# Editing a minibinder against the MI domain of programmed cell death protein 4

The target is the MI domain of rat programmed cell death protein 4.

Target sequence: HLVKEIDMLLKEYLLSGDMSEAEHCLKELEVPHFHHELVYEAIVMVLESTGESAFKMMLDLLKSLWKSSTITIDQMKRGYERIYNEIPDINLDVPHSYSVLERFVEECFQAGIISKQLRDLCPS

Starting binder sequence: SRKAKREAIVEPAYEKFFEIYRDLQRKLKEAGGDEEESRKLEEEAEAQYEQLDRELAAKMRQLVADALAERAANQ

Predicted starting complex, target first:
């Protein structure tokens, strides 16, 4: 249920570019304790994508949800930590995933939405 | 298949998280705004979230380990 709802929300966002609608849909799920799942799924879609469009769009989305406090610092941390723990499995199917993740994490740190400690935990 | 294996682990866990969340909201409504009772209820729910999160993390570590072992066996 939740994973599929978030997957659909993010795929629609990638097609429309409508950040306000994505935030609205996330809030309509009424699952504030699970917003870290959106962080996880957004990053996976970046890792699985080709080109820069998904990378930039997901960076912009996470920045927007951070600024609106829809995603808290703890939820950012939880989402990234799950990616870090699962990246060896993801890499079996997505051979460039470590380098893409490192770049995405660096961009997120430069944008101020994750801590230095969370960036430094990124596996290589 | 990776996504399906992950979903089989995380969807049941999220169902349990959601049940805890709904139960907490009901109990908070029944508490009628009593700050001390609400604080205790939130602490109890947080402990349950943390336990389920630890269990989920352990299952995900095993899933990753199994995937790496399977890849190595197929080489």
């Amino acid at each position: 249920h939740l994973v599929k709802e978030i997957d659909m929300l993010l795929k629609e966002y990638l097609l429309s570019g409508d950040m306000s609608e994505a935030e609205h849909c996330l809030k309509e799920l009424e699952v504030p304790h699970f917003h870290h799942e959106l962080v996880y799924e957004a990053i996976v879609m970046v890792l699985e994508s080709t080109g820069e469009s998904a990378f930039k769009m997901m960076l912009d989305l996470l920045k927007s949800l951070w600024k609106s406090s829809t995603i808290t610092i703890d939820q950012m941390k939880r989402g990234y930590e799950r990616i870090y723990n699962e990246i060896p499995d993801i890499n079996l199917d997505v051979p460039h995933s470590y380098s893409v993740l490192e770049r995405f994490v660096e961009e997120c740190f430069q944008a101020g939405i994750i801590s230095k400690q969370l960036r430094d935990l990124c596996p290589s | 298949s990776r996504k399906a294996k992950r979903e089989a682990i995380v969807e049941p866990a999220y169902e349990k998280f959601f049940e805890i969340y709904r139960d907490l909201q009901r109990k908070l409504k029944e508490a009628g705004g009593d700050e001390e009772e609400s604080r205790k209820l939130e602490e109890e729910a947080e402990a349950q979230y943390e336990q389920l999160d630890r269990e989920l993390a352990a299952k995900m570590r095993q899933l990753v380990a199994d995937a790496l072992a399977e890849r190595a066996a197929n080489q």

All structures and binding effects described here are computed predictions, and none has been measured.

## 1. Tyrosine 49 to phenylalanine

Tyr49, in the binder's second helix, rests against target His33. For the phenylalanine variant, the predicted strength of binding shrinks relative to the starting design, which remains the reference.

Phe49 still meets His33, but farther along the helix, binder Val64 and Leu68 lose touch with target Pro88 and Leu92. The hydroxyl may help seat the helix, though the local contacts do not show how.

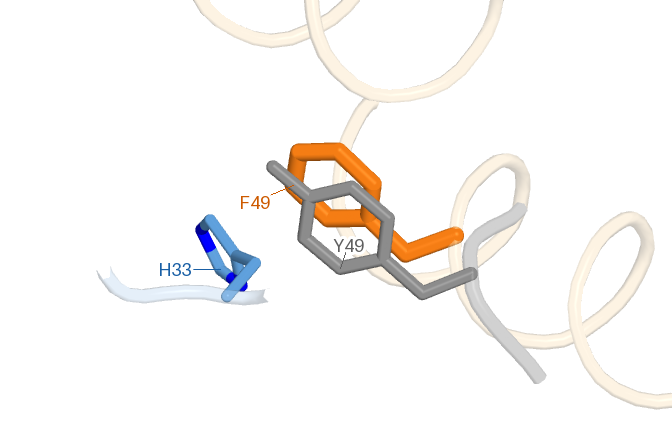
Tyrosine 49 to phenylalanine, with the old side chain in gray, the new one in orange and target His33 in blue. Here and below, any dashes link polar atoms that lie close in one sampled model; some don't hold up in repeat predictions, and the text doesn't count them.

## 2. Alanine 8 to lysine

Ala8, in the binder's first helix, has no lasting contact with the target. With lysine here, the binder is predicted to bind more tightly, and this variant becomes the reference.

Lys8 makes no lasting contact either. Binder Val10 now packs against target Val3 and Phe34, while binder Tyr14 gains target Val31 and gives up its hydrogen bonds to Glu37 and Arg82. The benefit seems indirect, perhaps from the helix settling onto this hydrophobic patch.

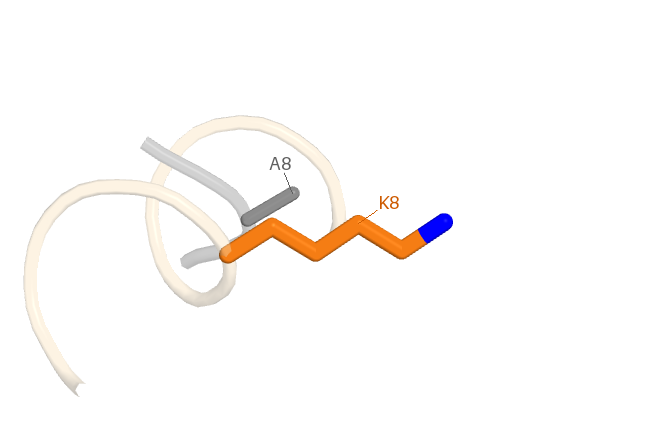
Alanine 8 to lysine, with no target residue near enough to draw.

## 3. Leucine 56 to tyrosine

Leu56, in the binder's second helix, lies against target Phe34 and Arg82. According to the prediction, tyrosine makes the binder far worse at holding the target, so the reference keeps leucine.

No reliable bound arrangement emerges, leaving no new contacts to inspect. A plausible cause is that the larger, rigid ring does not fit the space leucine occupies.

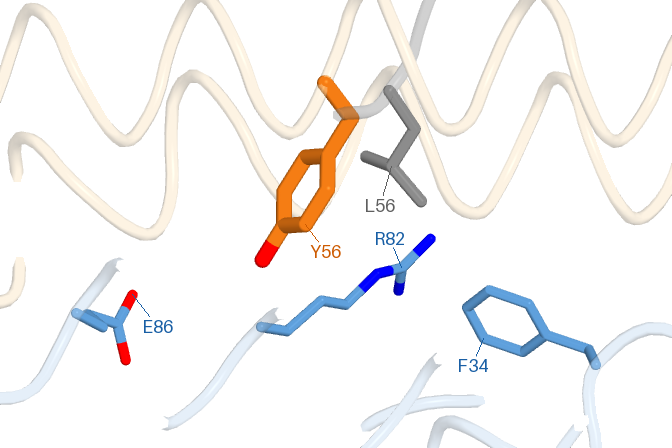
Leucine 56 to tyrosine, beside target Phe34, Arg82 and Glu86.

## 4. Arginine 2 to glutamine

Arg2, at the start of the binder's first helix, forms a salt bridge with target Glu48, hydrogen-bonds to Tyr40 and touches Asp89 and Ile90. With glutamine in place, the target is expected to be engaged far worse than by the reference, and the edit is set aside.

The binder cannot be placed on the target with confidence. Glutamine is shorter and uncharged, so in this sequence background the edit probably removes an anchor to an acidic surface.

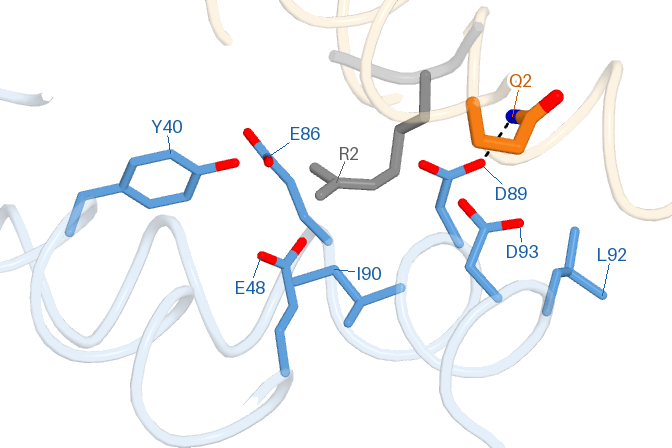
Arginine 2 to glutamine, among target residues including Tyr40, Glu48, Asp89 and Ile90.

## 5. Alanine 13 to tyrosine, phenylalanine 18 to methionine, glutamate 55 to aspartate and valine 64 to alanine

In the binder's first helix, Ala13 has no stable target partner and Phe18 touches target Val31. In the second, Glu55 also lacks a partner, while Val64 lies against target Glu86 and Asp89. For this combined variant, the computed strength of binding falls, and the reference stands.

Tyr13 and Asp55 find no steady partners, Met18 reaches target Val31 and Phe34, and Ala64 retains only Asp89. The binder shifts, bringing its Arg2 to target Asp93 and moving its Arg6 from target Glu37 and Tyr40 to Asp89. Those lost Arg6 contacts may contribute, but no single edit can be blamed.

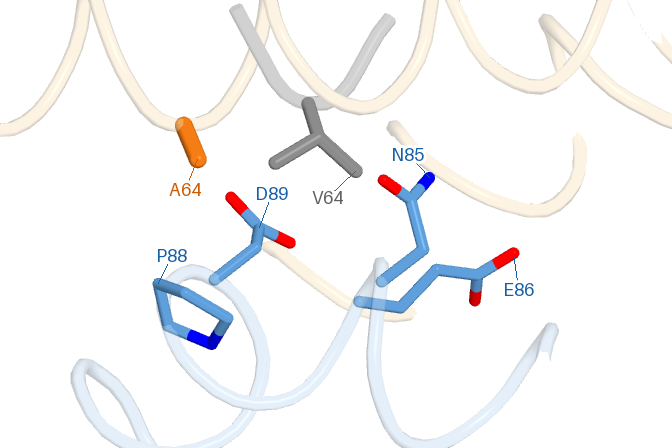
Valine 64 to alanine, near target Asn85, Glu86, Pro88 and Asp89.

## 6. Valine 10 to glutamine

Val10, in the binder's first helix, sits against target Val3 and Phe34. With glutamine here, the modelled binder holds the target less tightly, and the reference is unchanged.

Gln10 hydrogen-bonds to target Tyr40 and Glu86. The binder shifts, and its Arg6 leaves target Glu37 and Tyr40 for Glu48 and Asp89. In this background, the new polar contacts apparently do not repay the loss of hydrophobic packing and the displacement of Arg6.

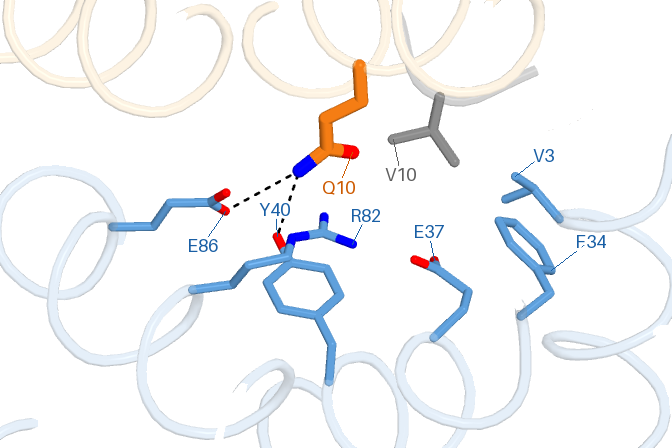
Valine 10 to glutamine, with target residues including Val3, Phe34, Tyr40 and Glu86.

## 7. Arginine 2 to glutamine, valine 10 to glutamine, arginine 26 to lysine and valine 64 to alanine

In the binder's first helix, Arg2 contacts target Tyr40, Glu48, Asp89 and Ile90, while Val10 touches target Val3 and Phe34, and Arg26 has no regular partner. Binder Val64, in the second helix, meets target Glu86 and Asp89. According to the prediction, these edits make the binder slightly better at holding the target, and all are carried forward.

Gln2 hydrogen-bonds to target Asp89, makes a backbone hydrogen bond with Asp93 and touches Leu92. Gln10 bonds to target Tyr40, Ala64 rests on target Pro88 and Asp89, and Lys26 stays free. In the shifted pose, binder Arg6 trades target Glu37 and Tyr40 for a salt bridge with Asp89.

Each glutamine edit is unfavorable alone, so the edits seem to depend on one another, perhaps by supporting the same new pose.

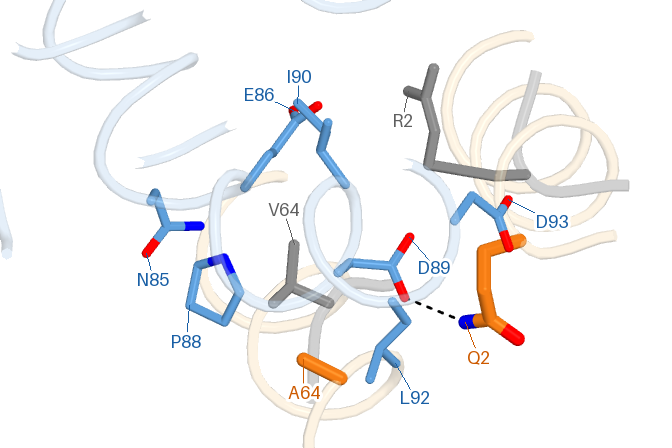
Arginine 2 to glutamine and valine 64 to alanine, with target residues including Pro88, Asp89, Leu92 and Asp93.

## 8. Alanine 57 to histidine

Ala57, in the binder's second helix, makes a backbone hydrogen bond with target Asn85. With histidine in place, predicted engagement of the target is far worse than for the reference, so alanine stays.

No trustworthy complex results. The backbone contact implies a close approach, which probably leaves too little room for an imidazole ring.

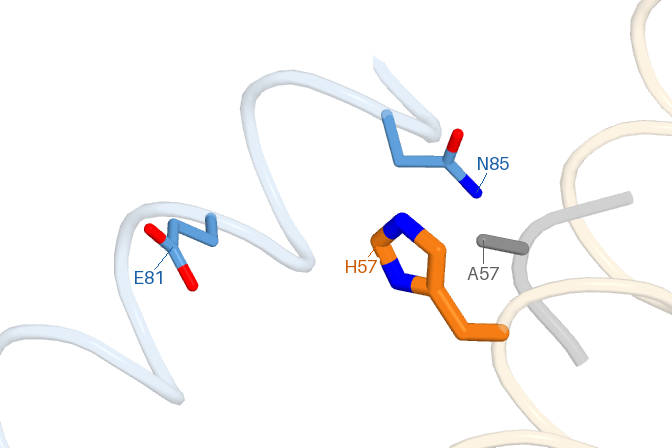
Alanine 57 to histidine, beside target Glu81 and Asn85.

## 9. Tyrosine 14 to phenylalanine

Tyr14, in the binder's first helix, nestles among target Val3, Phe34, Glu37 and Arg82, and in the current reference hydrogen-bonds to Glu37 and Arg82. For the phenylalanine variant, the predicted strength of binding drops sharply, and tyrosine is retained.

The variant has no dependable docking position. Only the hydroxyl is removed, which suggests that a ring lying between these charged side chains needs a polar tip to satisfy them.

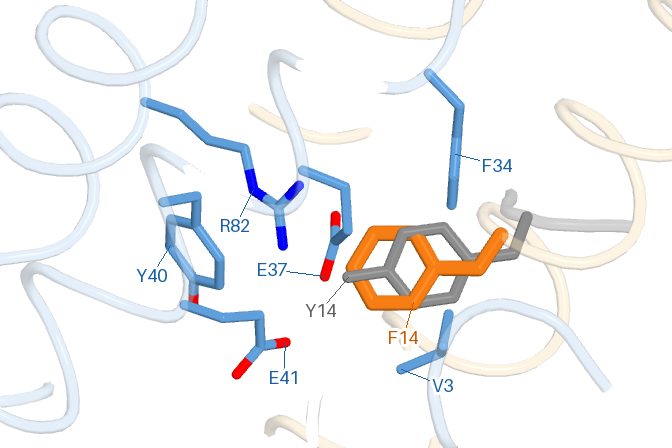
Tyrosine 14 to phenylalanine, among target residues including Val3, Phe34, Glu37 and Arg82.

## 10. Phenylalanine 17 to aspartate

Phe17, in the binder's first helix, leans on target His33 and Phe34. With aspartate here, the binder is computed to bind more tightly, and the variant becomes the reference.

Asp17 hydrogen-bonds to target His33 and forms a salt bridge with Arg78. Elsewhere, binder Gln10 gains a hydrogen bond to target Glu86 and binder Arg71 pairs with target Asp93, although hydrogen bonds to target Asn85 are lost. A carboxylate likely suits the histidine and arginine here better than a nonpolar ring does.

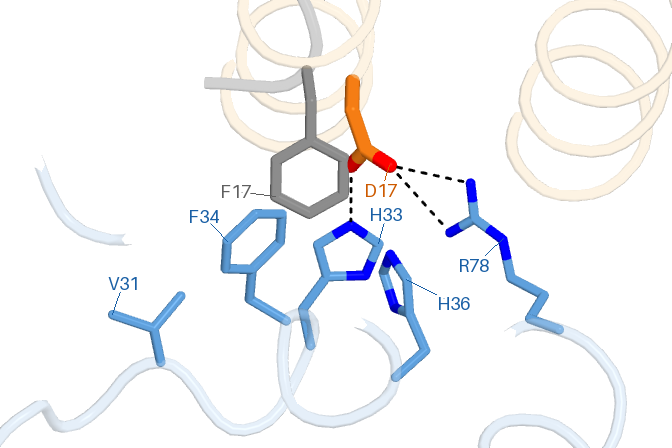
Phenylalanine 17 to aspartate, with target residues including His33, Phe34, His36 and Arg78.

## 11. Alanine 13 to tyrosine

Ala13, a helical turn from binder Asp17, has no persistent target contact. According to the prediction, tyrosine makes the binder better at holding the target, and the edit joins the reference.

Tyr13 hydrogen-bonds to target Arg78 and lies against Arg82, so the longer side chain plausibly spans a gap that alanine cannot. In variant 5, the same edit finds no partner amid other changes. The pose adopted since then, or the pairing of Asp17 with Arg78, may put these arginines within reach.

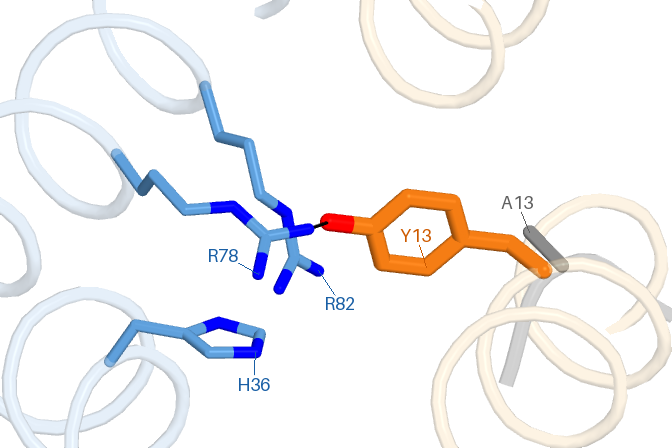
Alanine 13 to tyrosine, beside target His36, Arg78 and Arg82.

## 12. Aspartate 34 to serine, serine 38 to threonine, glutamate 46 to methionine and arginine 54 to lysine

Binder Asp34, in the loop, and Ser38 and Arg54, in the second helix, have no steady target partners. Glu46, also in that helix, sits near the like-charged target Asp74. With these edits in place, the target is predicted to be engaged about as well as by the reference, and none is kept.

Met46 touches Asp74, while the other new residues remain free. Binder Tyr49 gains a hydrogen bond to target His33, and binder Tyr14 loses target Phe34. Any relief of charge repulsion seems small or offset by the other changes.

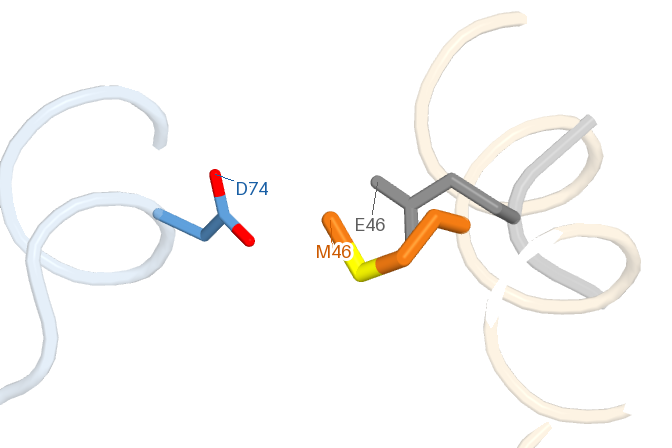
Glutamate 46 to methionine, next to target Asp74.

## 13. Phenylalanine 18 to methionine

Phe18, in the binder's first helix, touches target Val31. For the methionine variant, the computed strength of binding persists at about the same level, and the reference keeps phenylalanine.

Met18 covers the same valine, suggesting that this spot needs hydrophobic contact more than an aromatic ring.

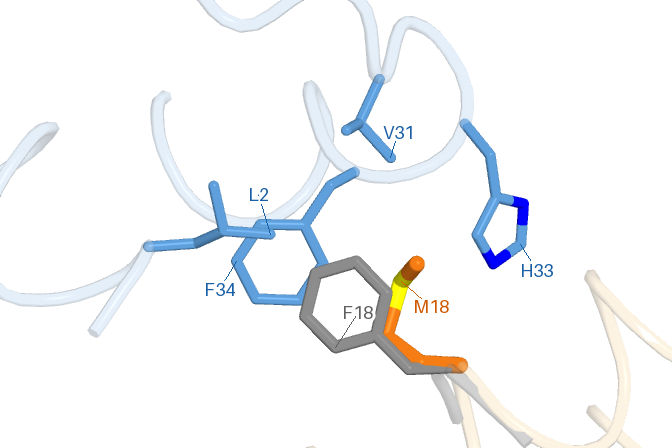
Phenylalanine 18 to methionine, near target Leu2, Val31, His33 and Phe34.

## 14. Serine 38 to threonine

Ser38, early in the binder's second helix, makes no sustained target contact. With threonine here, the binder is expected to bind about as tightly, and serine stays.

Thr38 is likewise unengaged. Some distant contacts disappear, including the salt bridge from binder Arg71 to target Asp93, without evident cost.

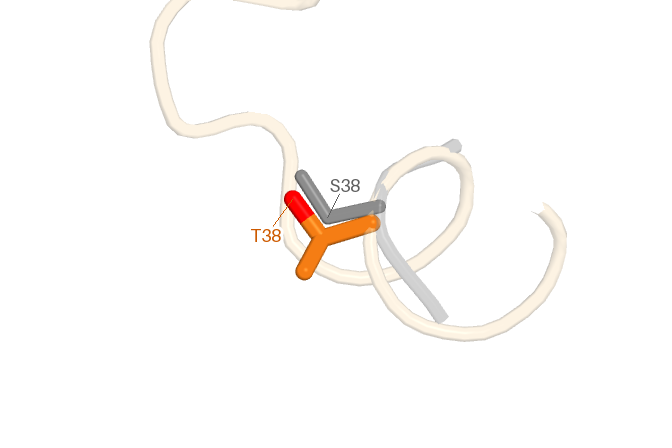
Serine 38 to threonine, with no target residue close enough to show.

## 15. Glutamine 51 to glutamate

Gln51, in the binder's second helix, has no regular target partner. According to the prediction, glutamate makes the binder neither clearly better nor worse at holding the target, so the reference stands.

Glu51 gains no contact, and its charge is probably too far from the target to matter.

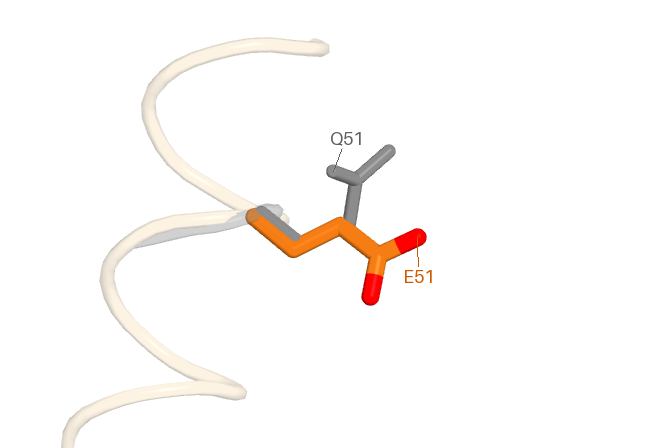
Glutamine 51 to glutamate, with no target residue in drawing range.

## The resulting design

The overall best is variant 11, which has a confidently modelled interface and is predicted to bind far better than the start. It carries arginine 2 to glutamine, alanine 8 to lysine, valine 10 to glutamine, alanine 13 to tyrosine, phenylalanine 17 to aspartate, arginine 26 to lysine and valine 64 to alanine.

Final binder sequence: SQKAKREKIQEPYYEKDFEIYRDLQKKLKEAGGDEEESRKLEEEAEAQYEQLDRELAAKMRQLAADALAERAANQ

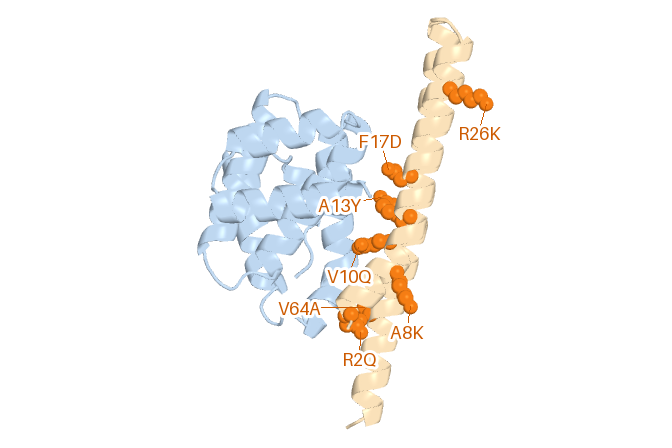
The whole final complex, with the target pale blue, the binder pale orange and side chains that differ from the start as orange spheres.

## What this target wants from a binder

The predictions favor a first helix that offers polar partners to the target's charged surface. Binder Asp17 meets target His33, His36 and Arg78. Tyrosines at binder positions 13 and 14 combine packing with hydrogen bonds around target Arg78, Arg82 and Glu37. Positive binder residues Lys3 and Arg6 pair with target Glu48 and Asp89, while lysine at position 8 appears to help indirectly. Glutamines at binder positions 2 and 10 are favored only as part of the set that includes Lys26 and Ala64.

Position 18 accepts either phenylalanine or methionine against target Val31. On the second helix, the favored binder keeps Tyr49 against target His33, Asp53 paired with target Arg78, and nonpolar side chains along target Glu86 to Leu92.

The predictions argue against bulky rings at binder positions 56 and 57, removing the hydroxyl of Tyr14 or Tyr49, and introducing either glutamine alone. Conservative edits at positions 38 and 51, away from the interface, bring no predicted gain.